# Substitutions in an antibody Fv against a DUF2093 protein

The target is a DUF2093 domain-containing protein from Asticcacaulis.

Target sequence: MHTPSPLPGQAVLHYGDGDYTIMRPGKFVLCAVSGRQVPLEALKYWNPRTQEAYAGPEEATQAWKNLKR

Starting Fv, with each chain numbered sequentially: VH: QVQLQQSGPRLVRPSQTLSLTCAISGDSDDFDLFGWSWIRQSPSRGLEWLGRTYYYYGWKNDYAVSVKSRITVNPDTSRNQFTLQLNSVTPEDTALYYCARGGFPLSPSPFALQYWGQGTLVTVSS VL: QSALTQPASVSGSPGQSITISCTGTSSVVRYLDYLSWYQQHPDKAPKVLLYELSRRPSGVSSRFSGSKSGNTASLTISGLQAEDQADYHCSSRTGSKRLVFGGGTKLTVL

Predicted starting complex, target first:
Amino acid sequence: MHTPSPLPGQAVLHYGDGDYTIMRPGKFVLCAVSGRQVPLEALKYWNPRTQEAYAGPEEATQAWKNLKR
Amino acid sequence: QVQLQQSGPRLVRPSQTLSLTCAISGDSDDFDLFGWSWIRQSPSRGLEWLGRTYYYYGWKNDYAVSVKSRITVNPDTSRNQFTLQLNSVTPEDTALYYCARGGFPLSPSPFALQYWGQGTLVTVSS
Amino acid sequence: QSALTQPASVSGSPGQSITISCTGTSSVVRYLDYLSWYQQHPDKAPKVLLYELSRRPSGVSSRFSGSKSGNTASLTISGLQAEDQADYHCSSRTGSKRLVFGGGTKLTVL
């Protein structure tokens, strides 16, 4: 049931400071806040320390506030 | 509604330390949700980002290579302000200095500078 | 030597559309999706027009739009107005977490 395996078409990325490296090719990643699929061409928000991706600025801000609070 | 108000001396002698303060007022989110930058502008170099401070598992700094050995940017969360110190100034440090608020630390564009101070013309001269 | 290159000046007449380019070197080209544009009137601080290449902050006219092609980002101003006469700056980050600005473009209306 709880498998760490990516979904079909899901990329696995290593998030750096302002860039990422593709570890497994794919078309999308999942937003850590909303669970929505984020196409790689639309991916602009992530946290290198947690290796989380976000759908947009609202989700990134929510994750940051929750992490610190 | 967020406003950045700069203060500090406008004339500094060569070899001294340039010190500026940027105070934040208005309806703002927590201080540690943003990056806080200093920028200067001169006819010869245009806009030049100097450095910033931001909170990401502790307060961090990034500095431009050109000033890295001489610059310190510090937050002062209790007074809702941040400061610039630039050591060992020369006449080439004469410029219009701005403070600015950048984006969230988790933003891929933490340097989108939405709010700017009014500018302080600092002259470095004997 | 600048990581972002802009034309020194552009001009246009009221009502026209104009485009200002910002071309990145290899040190910034992968970050053009995060590029910002600023407008600066004389004796005033820069004002952000666009961030994340094409996003407009609240209160910025839809006449301002941003795009990129290859290593060049573009600011397009449609329906040019006299008050658009100003300096325009692009900025992007480098891979070493530093901000760089283009040299600026002076826009003259008429």
């Amino acid at each position: 049931m709880h498998t760490p395996s990516p979904l079909p078409g899901q990329a696995v990325l290593h998030y750096g400071d302002g860039d990422y490296t593709i570890m497994r090719p794919g078309k999308f990643v999942l937003c850590a806040v909303s669970g929505r699929q984020v196409p790689l061409e639309a991916l602009k928000y992530w946290n290198p320390r947690t290796q989380e991706a976000y759908a947009g600025p609202e989700e990134a801000t929510q994750a940051w506030k929750n992490l610190k609070r | 509604q967020v406003q950045l108000q700069q203060s500090g001396p406008r004339l500094v002698r060569p070899s001294q330390t340039l010190s500026l303060t940027c105070a934040i007022s208005g309806d703002s989110d927590d201080f540690d949700l943003f990056g806080w930058s200093w920028i200067r502008q001169s006819p010869s170099r245009g806009l030049e980002w100097l450095g910033r401070t931001y909170y990401y598992y502790g307060w961090k700094n990034d500095y431009a290579v050109s000033v890295k050995s001489r610059i310190t940017v510090n937050p002062d969360t209790s007074r809702n302000q941040f400061t610039l110190q630039l050591n060992s100034v020369t006449p080439e440090d004469t410029a219009l200095y701005y403070c600015a608020r950048g984006g969230f630390p988790l933003s891929p564009s933490p340097f989108a500078l939405q709010y700017w101070g009014q500018g302080t013309l600092v002259t470095v001269s004997s | 030597q600048s990581a972002l290159t802009q034309p020194a000046s552009v001009s246009g007449s009221p009502g026209q559309s104009i485009t200002i380019s910002c071309t990145g070197t290899s040190s910034v080209v992968r970050y053009l999706d995060y590029l910002s544009w600023y407008q600066q009137h004389p004796d005033k601080a820069p004002k952000v027009l666009l961030y994340e290449l094409s996003r407009r902050p609240s209160g910025v006219s839809s006449r301002f739009s941003g795009s990129k092609s290859g290593n060049t980002a573009s600011l397009t101003i449609s329906g040019l107005q006299a008050e658009d006469q100003a300096d325009y700056h692009c900025s992007s980050r480098t891979g070493s977490k530093r901000l760089v600005f283009g040299g600026g473009t002076k826009l003259t209306v008429l």

All structures and binding effects described here are computed, not measured.

1. The first variant combines VH F104H and VH P110D in CDR-H3, and the modelled interface improves greatly. The starting Fv has no reliable placement on the target, whereas the variant has a defined one. VH His104 rests against target Tyr45 and Ala60 and hydrogen-bonds to target Thr61, which a phenylalanine side chain cannot do. VH Asp110 only grazes target Tyr45, although removing proline may free the loop. Either substitution could be responsible, and both enter the working design.

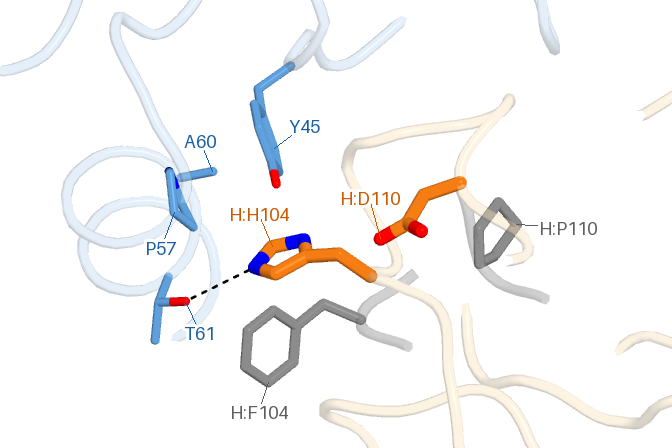
VH F104H and P110D near target Tyr45, Pro57, Ala60 and Thr61, with old side chains in gray, new ones in orange and target residues in blue. Dashes in these pictures mark polar contacts in a single prediction; only those that persist from model to model count as bonds in the text.

2. VH A112V, in CDR-H3, is computed to be strongly unfavorable. The alanine makes no consistent target contact, yet with valine the Fv loses its defined placement. Contacts do not explain this; the branched side chain may disturb the base of the loop.

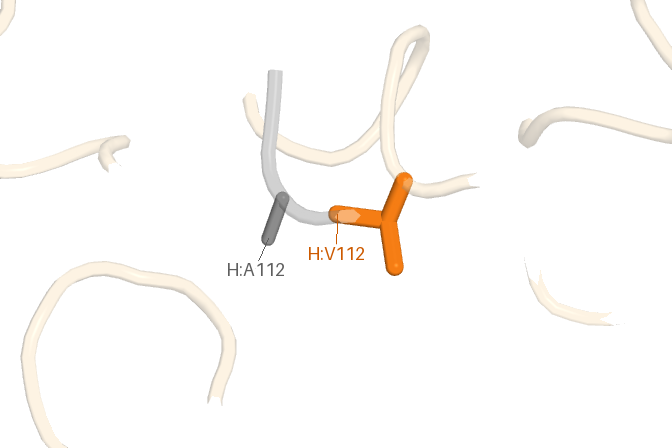
VH A112V, with no target residue close enough to show.

3. For VH K60R in CDR-H2, the predicted effect is strongly negative. The lysine has no lasting contact with the target, and arginine preserves its charge, but no dependable complex emerges. The interface offers no evident reason.

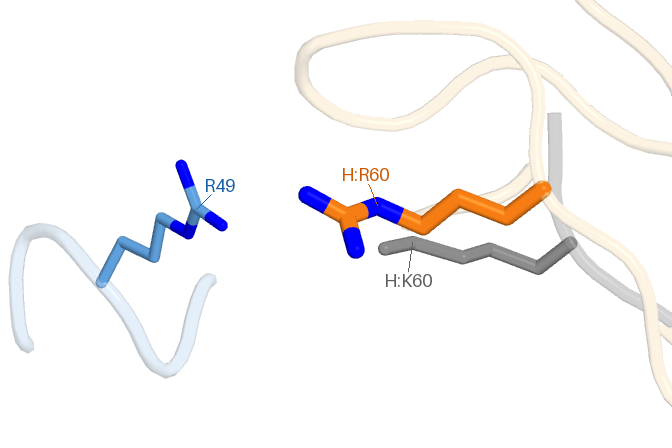
VH K60R beside target Arg49.

4. The CDR-L3 substitution VL R98S is predicted to weaken binding greatly. Although the arginine does not steadily engage the target, the binding mode becomes uncertain with serine. An indirect effect on loop shape or charge is possible.

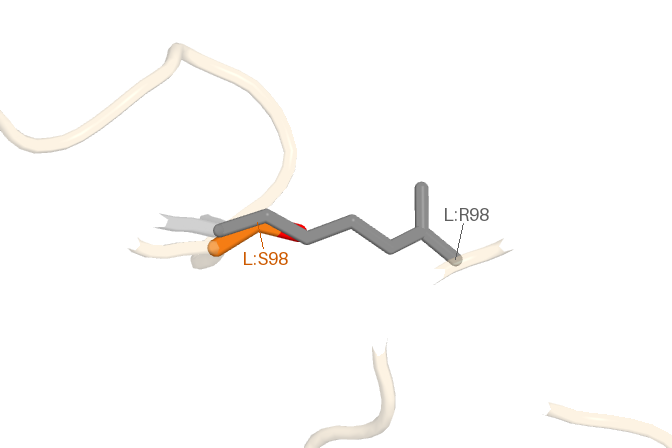
VL R98S, with no target residue within drawing range.

5. With VH H104Y and VH L106F in CDR-H3, the modelled interface deteriorates sharply. In the working design, VH Leu106 forms a main-chain hydrogen bond with target Trp46 and nestles among target Asn47, Tyr54, Ala60 and Trp64, while VH His104 bonds to target Thr61. The variant cannot be placed reliably. The larger rings may crowd this surface, but their effects cannot be separated.

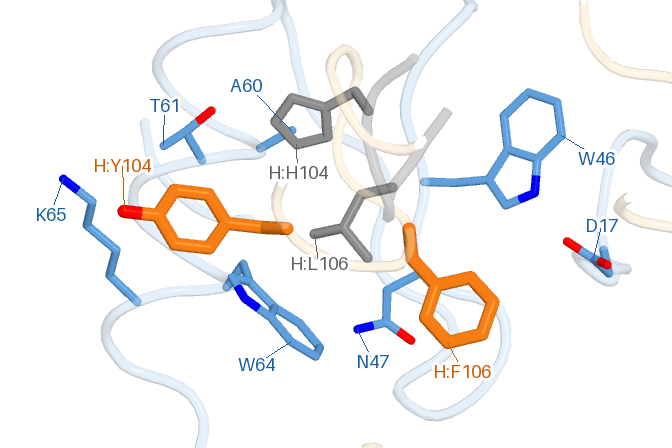
VH H104Y and L106F among target residues including Trp46, Asn47, Ala60, Thr61 and Trp64.

6. VH Q114M, at the end of CDR-H3, is computed to be highly unfavorable. No steady target contact belongs to the glutamine, so the loss of a defined complex with methionine has no direct explanation. The working design remains variant 1.

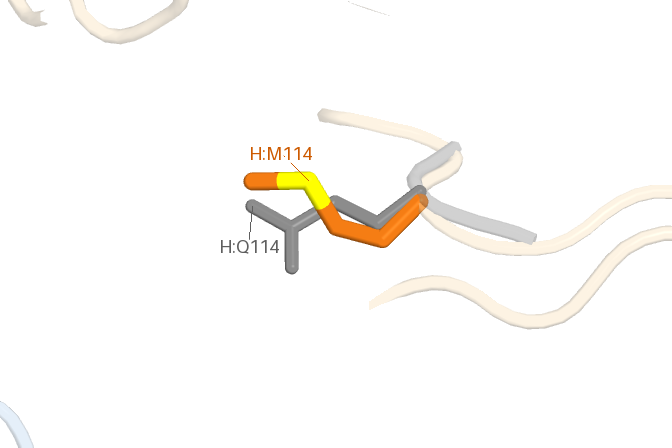
VH Q114M, overlaid on the working design's pose, with no target residue near enough to draw.

7. This variant joins VH Y57E in CDR-H2, VH H104V and D110I in CDR-H3, and VL Y31H in CDR-L1. The predicted effect is strongly negative, with no settled binding mode. Beforehand, VH Tyr57 hydrogen-bonds to target Asn47 and lies against target Arg49 and Trp64, VH His104 bonds to target Thr61, and VL Tyr31 bonds to target Asp19; VH Asp110 is peripheral. Replacing several hydrogen-bonding rings at once plausibly costs too much, though no single substitution can be blamed.

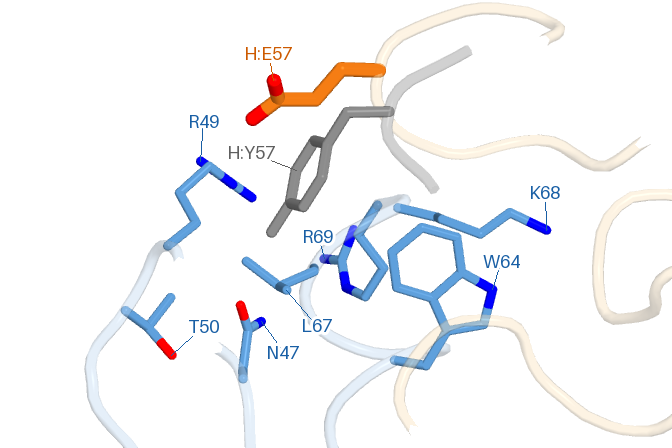
VH Y57E with target residues including Asn47, Arg49, Trp64 and Arg69.

8. Together, VH D32Q in CDR-H1, VH H104M and P108V in CDR-H3, and VL R30H in CDR-L1 are predicted to weaken binding greatly. In the working design, VH Asp32 brushes target Trp64, VH Pro108 rests on target Asp17, Gly18 and Trp46, and VL Arg30 forms a salt bridge with target Asp19. The variant has no trustworthy placement. Methionine cannot reproduce the histidine's bond to target Thr61, and a mostly neutral histidine replaces arginine poorly, so either loss may contribute.

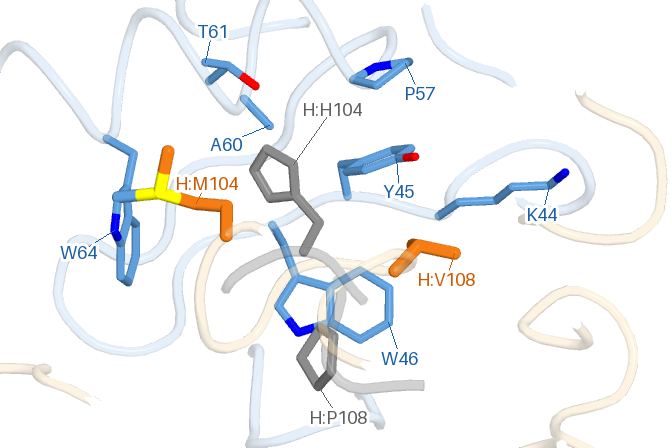
VH H104M and P108V near target residues including Lys44, Tyr45, Trp46 and Thr61.

9. Pairing VH L106I in CDR-H3 with VL Y34W in CDR-L1 is computed to be very unfavorable. The leucine fits between target Asn47, Tyr54, Ala60 and Trp64, and the tyrosine leans on target Lys44; after substitution, the complex is ill defined. Isoleucine branches nearer the backbone and might strain the main-chain bond to target Trp46, but the bulkier VL tryptophan could also be responsible.

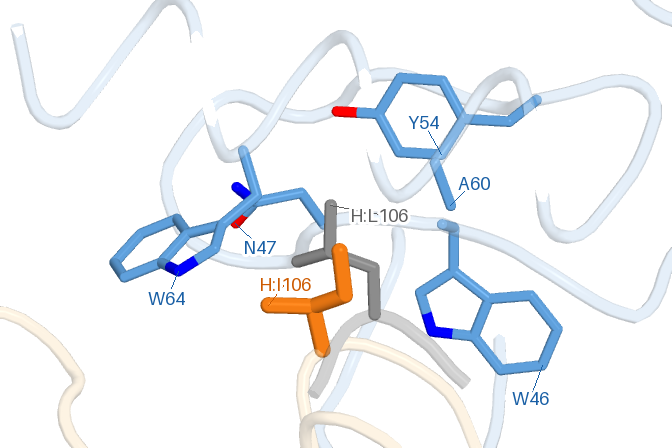
VH L106I amid target Trp46, Asn47, Tyr54, Ala60 and Trp64.

10. With VH Y56N alone, in CDR-H2, the modelled interface deteriorates severely. The tyrosine contacts target Asn47 and Trp64 and hydrogen-bonds to both target Asn47 and the backbone of target Arg49. With asparagine, the Fv finds no reliable position. The new side chain can form hydrogen bonds, but probably lacks the reach and broad surface needed here.

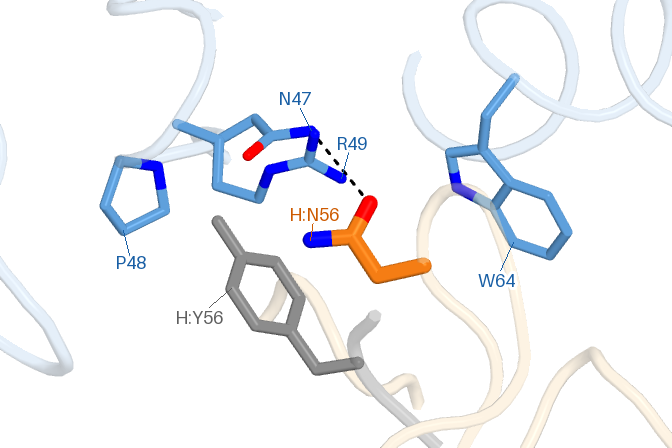
VH Y56N facing target Asn47, Pro48, Arg49 and Trp64.

11. VH Y55F and Y57L in CDR-H2 accompany VL D33K and Y34F in CDR-L1, and the predicted effect is strongly negative. Originally, both VH tyrosines touch target Trp64, and VH Tyr57 bonds to target Asn47. VL Tyr34 contacts target Lys44, which VL Asp33 just reaches. The variant's placement is uncertain, perhaps because that hydrogen bond is removed or because a positive charge is introduced near target Lys44. None of these substitutions is retained.

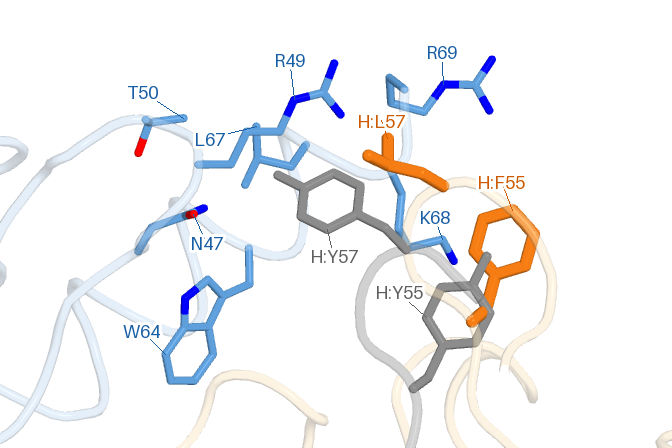
VH Y55F and Y57L alongside target residues including Asn47, Arg49, Trp64 and Arg69.

12. The combination of VH G35K in CDR-H1, VH P105V and P108V in CDR-H3, and VL G95N in CDR-L3 is predicted to strengthen binding. VH Val105 keeps the proline's contact with target Trp64. VH Val108 still meets target Gly18 and Trp46, leaves target Asp17, and gains a main-chain hydrogen bond with target Lys44. Unlike proline, valine has a backbone NH to donate, which may explain the gain. Meanwhile, VH Ser107 and VH Ser109 lose their bonds to the backbones of target Lys44 and Gly18, respectively, and VL Tyr34 parts from target Lys44. The other two substituted positions make no steady target contact before or after. VH P108V also occurs in unfavorable variant 8 and is never isolated, so credit belongs to the set. All four substitutions enter the working design.

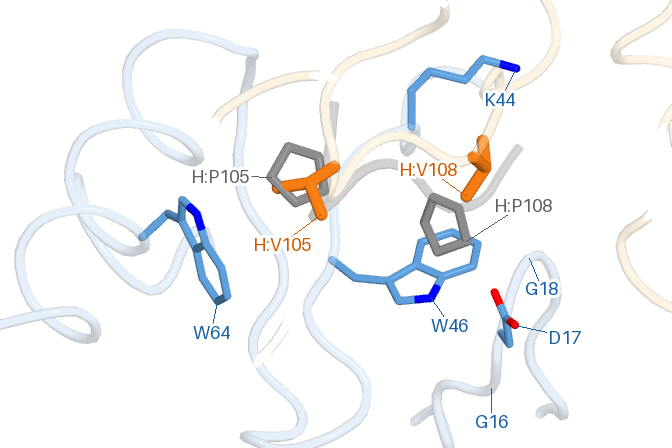
VH P105V and P108V with target residues including Gly18, Lys44, Trp46 and Trp64.

13. VH D32E in CDR-H1 is computed to be roughly neutral. The aspartate now forms a salt bridge with target Lys68. Glutamate keeps that bridge and adds packing and a hydrogen bond from its own backbone to target Trp64, while VH Tyr55 loses contact with that ring. Target Lys44 gains a salt bridge with VL Glu52 but also approaches the like-charged VL Arg55. Gains and losses may cancel, and the working design keeps aspartate.

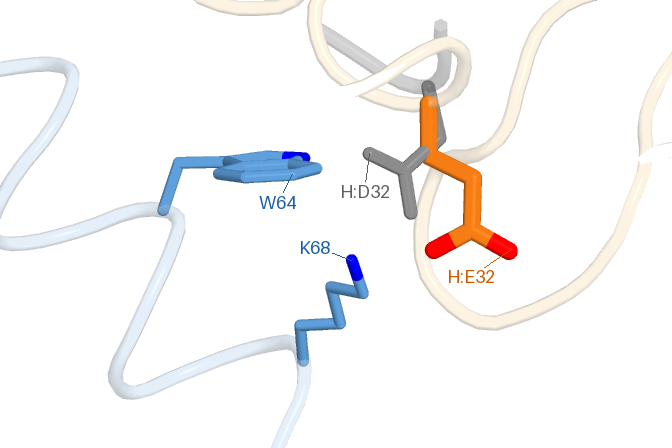
VH D32E next to target Trp64 and Lys68.

14. With VH L106Y in CDR-H3 and VL R30N in CDR-L1, the modelled interface deteriorates greatly. The tyrosine retains the leucine's contacts and adds a hydrogen bond to target Asn47, but its neighbors shift: VH Tyr55 and VH Val105 leave target Trp64, and VH Tyr56 packs against target Pro48 instead of Asn47. VL Asn30 gives up the arginine's salt bridge with target Asp19. New contacts from VH Asp30 to target Trp64 and from VL Glu52 to target Lys44 apparently do not compensate. Crowding, the lost bridge or both may be the cause, and the variant is set aside.

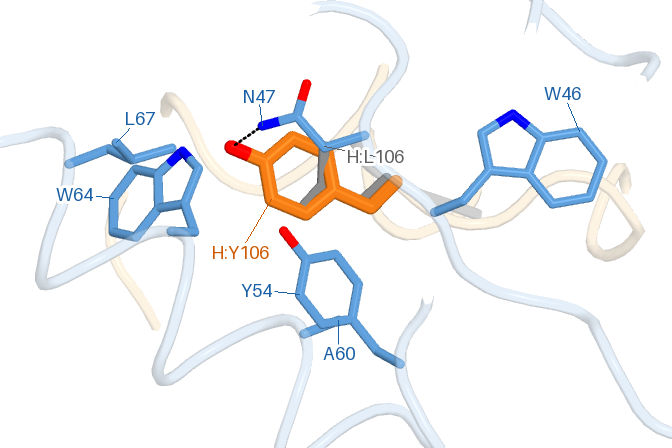
VH L106Y among target Trp46, Asn47, Tyr54, Ala60, Trp64 and Leu67.

15. For VH V105I in CDR-H3, the predicted effect is positive. Both side chains lie against target Trp64, and isoleucine's extra carbon may cover the indole ring more fully. The contacts alone do not establish this, since no new partner appears, VH Tyr55 leaves target Trp64 and VH Val108 leaves target Gly18. The substitution joins the working design.

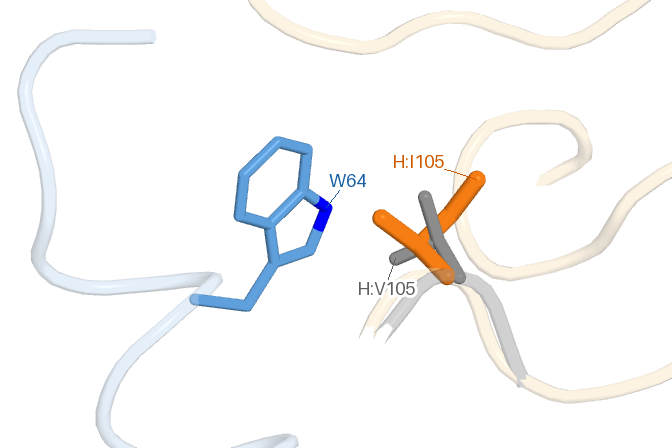
VH V105I against target Trp64.

Variant 15 is the best design overall and is predicted to bind far more strongly than the starting Fv, with a confidently modelled interface. Relative to the start, it carries VH G35K, F104H, P105I, P108V and P110D, together with VL G95N.

Final design: VH: QVQLQQSGPRLVRPSQTLSLTCAISGDSDDFDLFKWSWIRQSPSRGLEWLGRTYYYYGWKNDYAVSVKSRITVNPDTSRNQFTLQLNSVTPEDTALYYCARGGHILSVSDFALQYWGQGTLVTVSS VL: QSALTQPASVSGSPGQSITISCTGTSSVVRYLDYLSWYQQHPDKAPKVLLYELSRRPSGVSSRFSGSKSGNTASLTISGLQAEDQADYHCSSRTNSKRLVFGGGTKLTVL

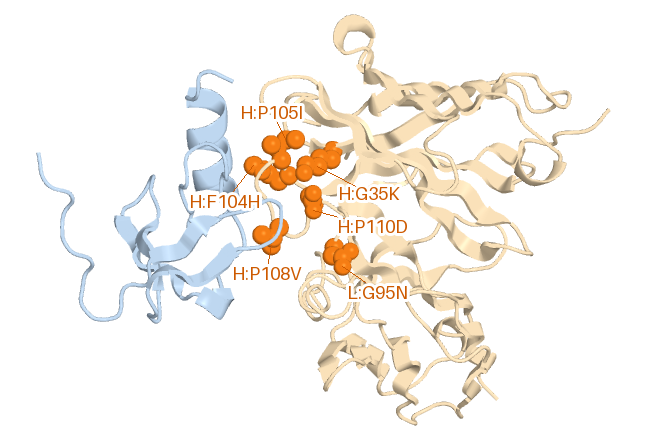
The whole final complex, with the target in pale blue, the Fv in pale orange and side chains that differ from the start as orange spheres.

The predictions favor a binder that surrounds target Trp64 with nonpolar surface and pairs its CDR-H3 backbone with target Lys44 and Trp46. Aliphatic side chains suit this role: VH Ile105, Leu106 and Val108, supported by VH Leu33. A small polar ring, VH His104, suits target Tyr45, Ala60 and Thr61. VH Tyr56 and Tyr57 supply both aromatic packing and hydrogen bonds to target Asn47. Of these preferences, only isoleucine over valine at VH 105 and tyrosine over asparagine at VH 56 are tested singly. At the rim, the final model pairs opposite charges, VH Asp32 with target Arg69 and VL Lys97 with target Asp17.

The predictions disfavor variants that replace VH His104, Tyr56 or Tyr57, or put an aromatic or beta-branched residue at VH 106, although most of that evidence comes from combined substitutions. They also caution against treating positions without target contacts as free to change, since single substitutions at VH Lys60, VH Ala112, VH Gln114 and VL Arg98 are each computed to be strongly unfavorable.